Interviewer: The target is an HTH hxlR-type domain-containing protein from Bordetella genomosp. 10: MRKIQQNVSREPVALLCDSEEAKVVREFMAKVGDKWTIMVVVLLGRRPTHRARFSELQKLVTGISQRMLSTTLRALERDGFVLREVFPEVPPRVEYELTARGLSLLEPLHNLVAWIGDNWESIKKSRELFDQRPRGVGSDR

The starting nanobody, numbered sequentially, is: QVQLVESGGGLVQPGRSLRLSCAASGYTIIFLDMAWYRQAPGKQRELVASITWNGKTNYADSVKGRFTISRDNGKNTVYLQMNSLKPEDTAVYYCNVQDDDYWGQGTQVTVSS

In silico complex, binder last:
Amino acid sequence: MRKIQQNVSREPVALLCDSEEAKVVREFMAKVGDKWTIMVVVLLGRRPTHRARFSELQKLVTGISQRMLSTTLRALERDGFVLREVFPEVPPRVEYELTARGLSLLEPLHNLVAWIGDNWESIKKSRELFDQRPRGVGSDR
Amino acid sequence: QVQLVESGGGLVQPGRSLRLSCAASGYTIIFLDMAWYRQAPGKQRELVASITWNGKTNYADSVKGRFTISRDNGKNTVYLQMNSLKPEDTAVYYCNVQDDDYWGQGTQVTVSS
């Protein structure tokens, strides 16, 4: 009996796309694929206490609207990645902190972000070379 | 509660080596920039070495080539390998999260014959 037969359960990607596990992966990947979600989690991870005020996050995420940041933080809270705390000041102070689940996400995100940093110049070079290629007029070829 | 605990200091002869450790608890260092500082008696605290979250290092000129900072994110720990120690390296050594004010008690390094 060969060990390769035990790996037949690793059928092509199409099987992963149709399983219940694949549906969960696709849903989560759509959430993480939102650039605001990754940036907020990473920025909280760069805080020594993994905690920040709403206003601090808005300043750090250039170009995010208050509505989009609120939507992103609400989704993170709903999925258990952050805790929201309201302090009764005037005006009220709202802070967000990574939960244990949110902290566990930092390692896979670190690996992704580090990979992007290591490869970005090479990717830019590939884009430049591609963009310099001649384009055929009429595109019969 | 967040804490940084330095260890590994001691009394050594010139030319010898020590390895300092800084263990973090209550938070994770994986996205944090970390540093070692030192303070000799009667002097201001000075940066010795730093390491960014993605591993870029920087060293004070006085220790370059002799000291190596490193990190092990799985152990939530930062290290300072100190080789070819000189009496001028005598100080209390502190680990710190850069851009923050968390300091521990430090660990004493004494280089003397």

Designer: Every structure and outcome here is computed rather than measured.

Interviewer: Does Y27→E/I30→L compromise recognition of the target?

Designer: Yes, predicted recognition suffers. In the binder's CDR1, Y27 rests against target P48 and H50, and I30 against target L106, E107 and H110. The mutant has no reliable pose, so neither change can be singled out.

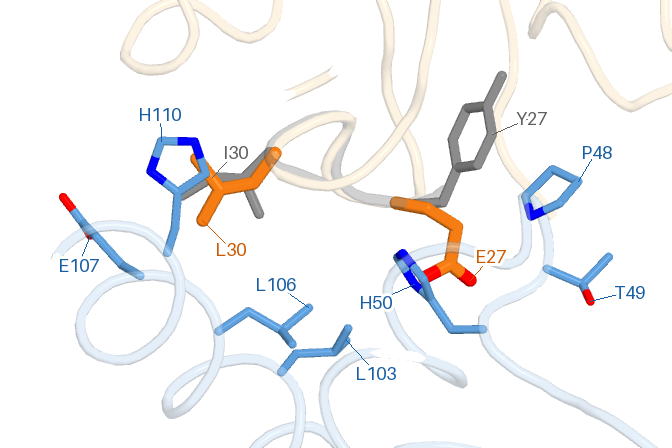
Y27→E/I30→L near target P48, H50 and L106, with old side chains gray, new ones orange and target residues blue. Dashes in these pictures mark polar contacts in a single prediction; the text counts only contacts that most of the models share.

Interviewer: How does L32→Y change predicted affinity?

Designer: It probably lowers it. Binder L32 lies against target R46 and P48. Tyrosine's polar-tipped ring may fit poorly there, though the modelled placement is too uncertain to show why.

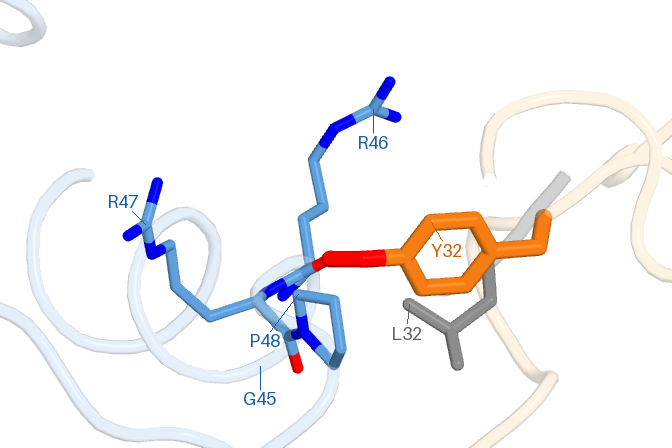
L32→Y beside target R46 and P48.

Interviewer: Summarise the binding consequence of Y27→K/D33→L/Y102→D.

Designer: Reduced binding is predicted, with no dependable pose. The binder gives up both tyrosines that touch target P48, and leucine cannot keep D33's salt bridge to target R46, a plausible cost.

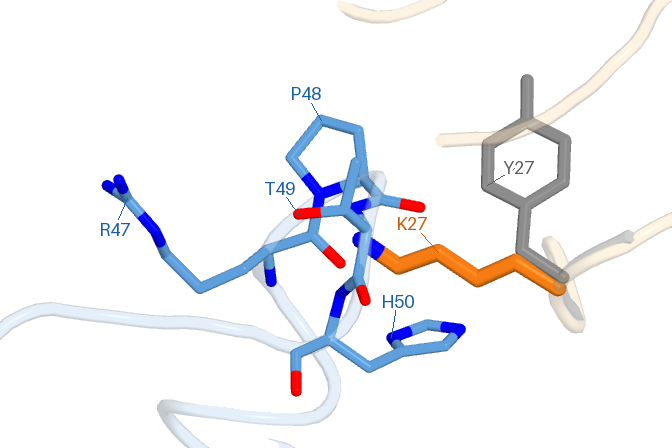
Y27→K, overlaid on the earlier pose, near target P48 and H50.

Interviewer: My colleague expects Y27→W/T28→Y/F31→Y to bind more poorly than the working design. Is that true?

Designer: The predictions agree, and the mutant finds no convincing placement. Binder T28 hydrogen-bonds through its backbone to target H50, while F31 nestles among target V42, R46, L106, L109 and H110. An added hydroxyl may not suit that largely greasy pocket.

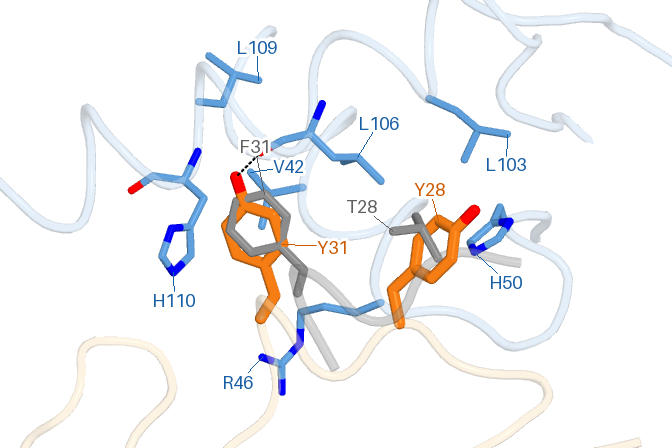
T28→Y and F31→Y near target H50, V42 and L109.

Interviewer: What would you expect I30→V/F31→Y to do to binding strength?

Designer: Probably weaken it. Valine offers target L106 less hydrophobic surface, and tyrosine again brings a hydroxyl to the pocket. With the pose unresolved, either could be responsible.

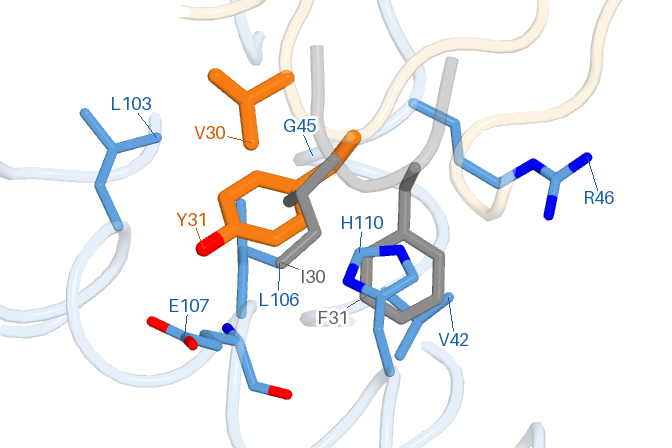
I30→V/F31→Y near target V42, L106 and H110.

Interviewer: Is L32→F/D33→T/D100→E predicted to bind more tightly, and so worth synthesizing?

Designer: No, it is predicted to bind worse. Threonine removes the charge pairing with target R46, and the other changes alter the binder's contacts with target P48. No trustworthy pose separates these effects.

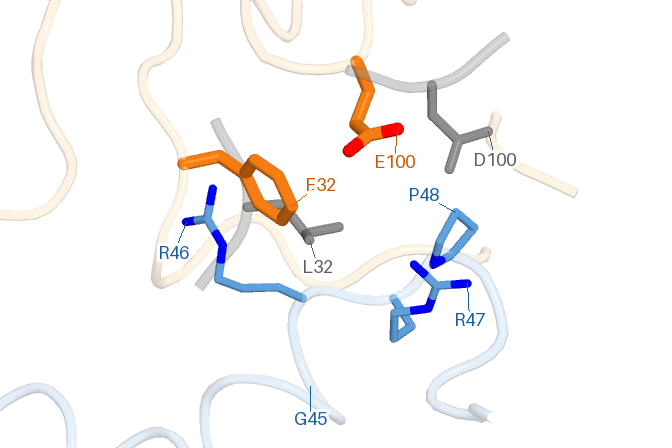
L32→F and D100→E around target R46 and P48.

Interviewer: Does Y27→W/I30→H/Y102→R compromise recognition?

Designer: Yes, in the predictions, and the binder's position is uncertain. Histidine puts a polar ring where isoleucine meets target L106, which may be unfavorable, but both tyrosines at target P48 change too.

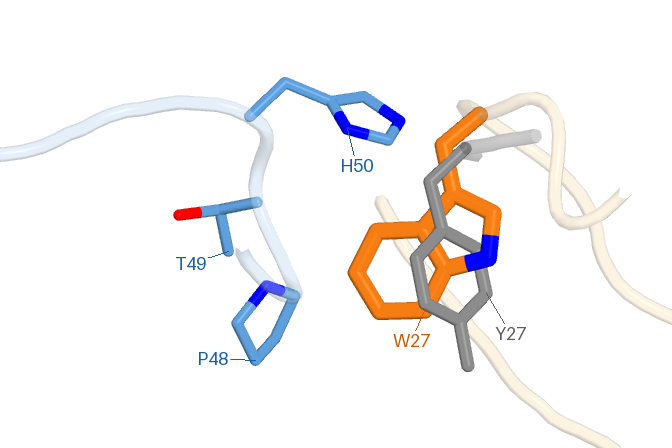
Y27→W beside target P48, T49 and H50.

Interviewer: How does I30→V/L32→D/D100→G change computed affinity?

Designer: It probably falls, and no firm pose emerges. Valine trims the binder's hydrophobic surface, aspartate puts charge by target P48, and glycine removes a side chain touching that proline. Lost packing is a reasonable guess.

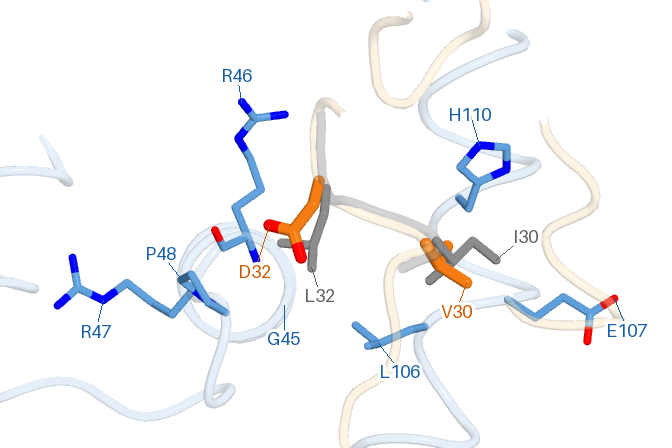
I30→V and L32→D, overlaid on the earlier pose, near target L106, R46 and P48.

Interviewer: Summarise the consequence of Y27→F/T28→S/L32→F.

Designer: Reduced predicted binding, so the starting sequence remains the working design. These fairly conservative changes face the target's R46–H50 stretch, yet leave no credible pose. The contacts don't explain it.

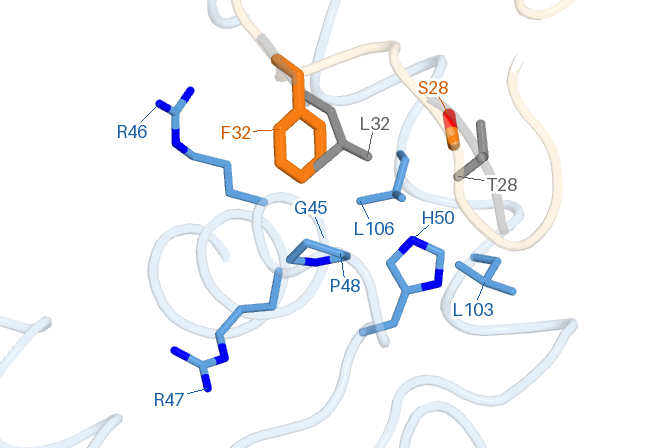
T28→S and L32→F near target R46, P48 and H50.

Interviewer: Is my colleague right to expect that L32→W/N54→R binds more poorly than the working design?

Designer: No, it is predicted to bind more strongly, and becomes the working design. Binder W32 keeps leucine's contact with target R46 and hydrogen-bonds to its backbone. In CDR2, N54 has no steady partner, whereas R54 reaches target A114 and G117, bonds to the G117 backbone and forms a salt bridge with target D118. Together these apparently outweigh losing binder D33's salt bridge and D100's contact with target P48.

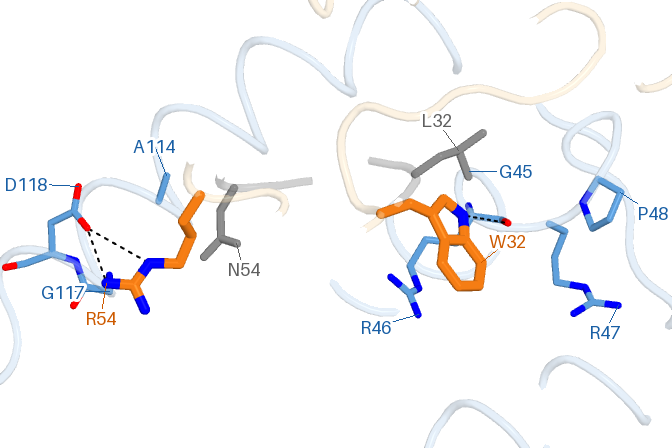
L32→W/N54→R with target R46, G117 and D118.

Interviewer: What would you expect from F31→P/Y102→R?

Designer: Much weaker predicted binding, with no settled pose. Proline removes the ring filling the target's pocket and constrains the binder backbone where it bonds to target R46. That seems the likelier cause, though binder Y102 is also replaced at target P48.

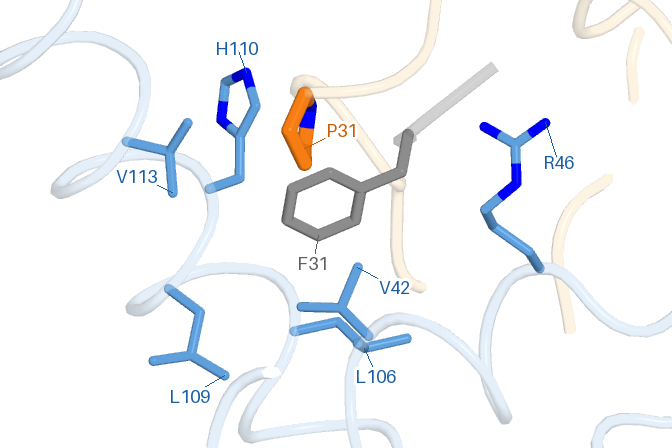
F31→P among target V42, R46 and L109.

Interviewer: Is F31→W/W32→D worth synthesizing?

Designer: No, it is expected to bind far worse, and cannot be placed reliably. Tryptophan may crowd the pocket that holds binder F31, while aspartate lacks the indole that lies against target R46 and bonds to its backbone.

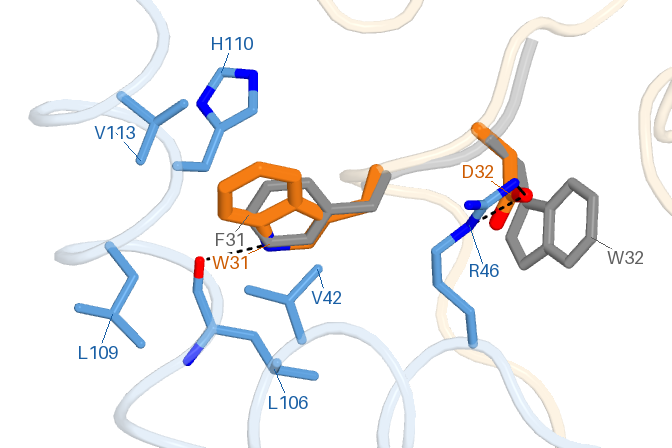
F31→W/W32→D near target V42, R46 and L109.

Interviewer: Does Y27→G/T28→S/I30→W compromise recognition?

Designer: No, predicted recognition improves greatly, making this the working design. Binder W30 meets target L106, E107 and H110 as isoleucine does, but with a broader surface. G27 gives up tyrosine's contact with target P48 and only grazes H50, to which binder S28 makes a backbone hydrogen bond. Binder W32 now touches target P48 and bonds to the backbone of G45 and R47 instead of R46. Glycine may let the loop resettle, but the three changes share the credit.

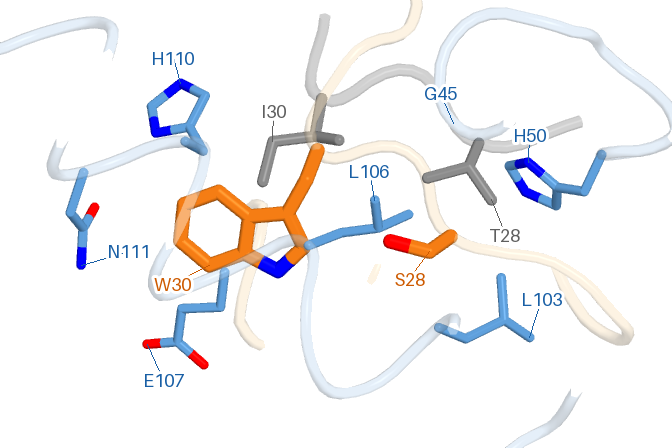
T28→S and I30→W with target H50, L106, E107 and H110.

Interviewer: How does G27→Y/W30→I/W32→Y change modelled affinity?

Designer: It probably lowers it sharply, leaving no reliable pose. Two changes restore starting residues, and the third replaces the binder tryptophan fitted along the target's G45–H50 stretch. Any could contribute.

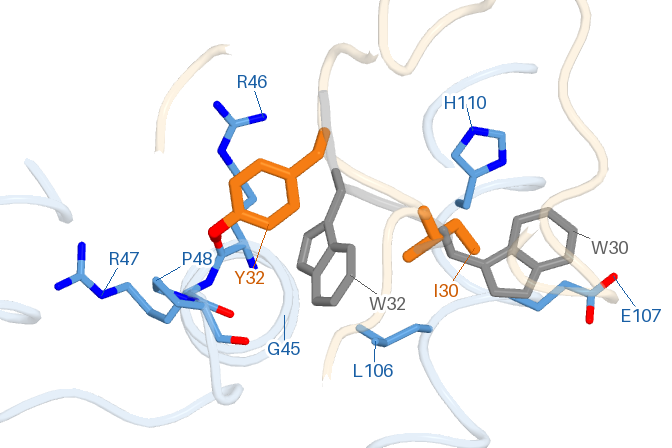
W30→I and W32→Y near target R46, P48 and L106.

Interviewer: Summarise the consequence of W32→Y alone.

Designer: Greatly reduced predicted binding. Tyrosine still touches target R46, R47, P48 and H50. It keeps the bond to the R47 backbone and adds bonds to P48 and H50, but loses the one to G45, while binder R54 slips off target A114. Those contacts hardly explain so large a drop; I infer that the indole's shape and hydrogen-bond geometry matter.

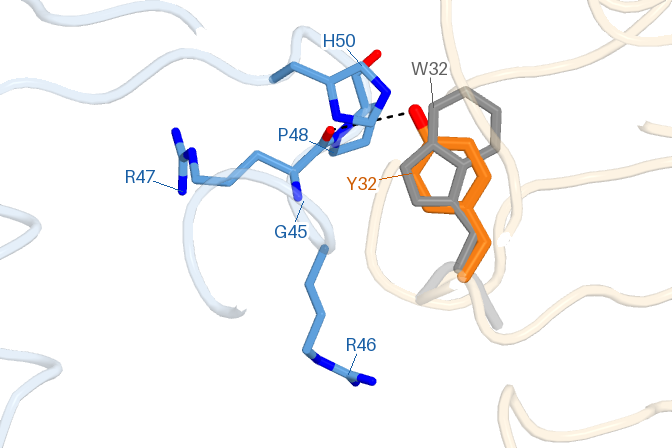
W32→Y beside target G45, R47, P48 and H50.

Interviewer: My colleague predicts that Y102→D binds more poorly than the working design. Is that so?

Designer: No, stronger binding is predicted, and the change is kept. Y102, in CDR3, leans on target P48 and T49. Aspartate makes no lasting contact, and the binder's framework residue V2 now touches T49. The tyrosine is evidently dispensable here, though the contacts leave the gain largely unexplained.

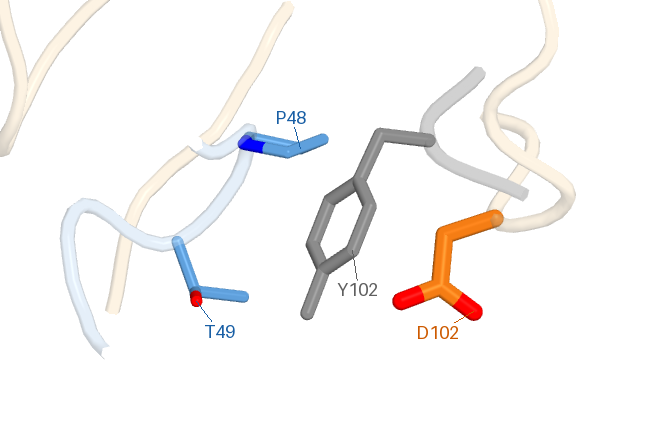
Y102→D near target P48 and T49.

Interviewer: What would you expect W53→L to do?

Designer: I would expect it to weaken binding greatly, and there is no dependable pose. Binder W53 lies against target H110 and V113, and its backbone bonds to H110. Leucine is hydrophobic too, but presumably cannot replace that broad, flat ring against the helix.

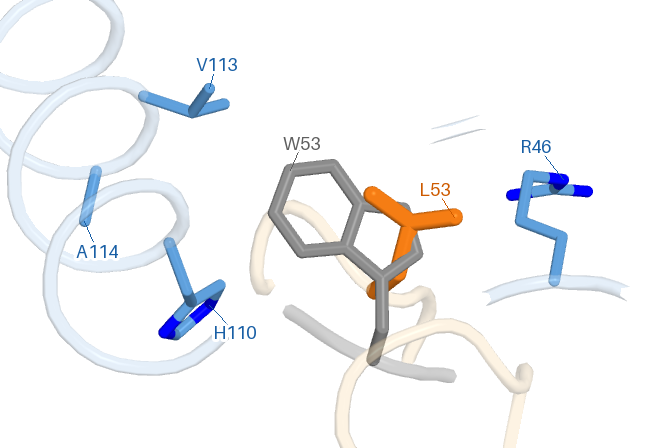
W53→L near target H110, V113 and A114.

Interviewer: Which design comes out best overall?

Designer: The one carrying Y27→G/T28→S/I30→W/L32→W/N54→R/Y102→D. It has a confidently modelled interface and is predicted to bind far better than the start: QVQLVESGGGLVQPGRSLRLSCAASGGSIWFWDMAWYRQAPGKQRELVASITWRGKTNYADSVKGRFTISRDNGKNTVYLQMNSLKPEDTAVYYCNVQDDDDWGQGTQVTVSS

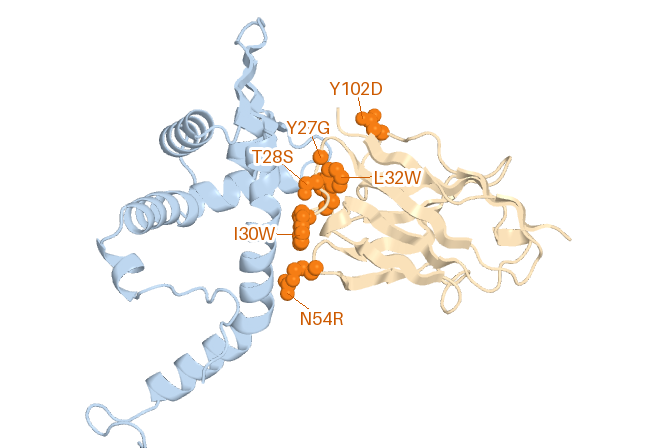
The final complex, with the target pale blue, the binder pale orange and side chains differing from the start as orange spheres.

Interviewer: What does this target want from a binder?

Designer: The predictions favor aromatic side chains along the target's helical face: binder W30 against L106, E107 and H110, binder F31 in the pocket by V42 and L109, and binder W53 over H110 and V113. They favor tryptophan at binder position 32, bonding to the backbone of target G45 and R47. Support for W32 and W53 comes from single changes; that for W30 and F31 comes only from combinations.

Complementary charges complete the final model, with binder R54 at target D118 and binder D33, its salt bridge restored, at target R46. Small residues at binder positions 27 and 28 are accommodated, and aspartate is preferred to tyrosine at 102 in this setting.

The predictions argue against tyrosine at 32 and leucine at 53, and every mutant replacing binder F31 or D33 fares worse, although always alongside other changes.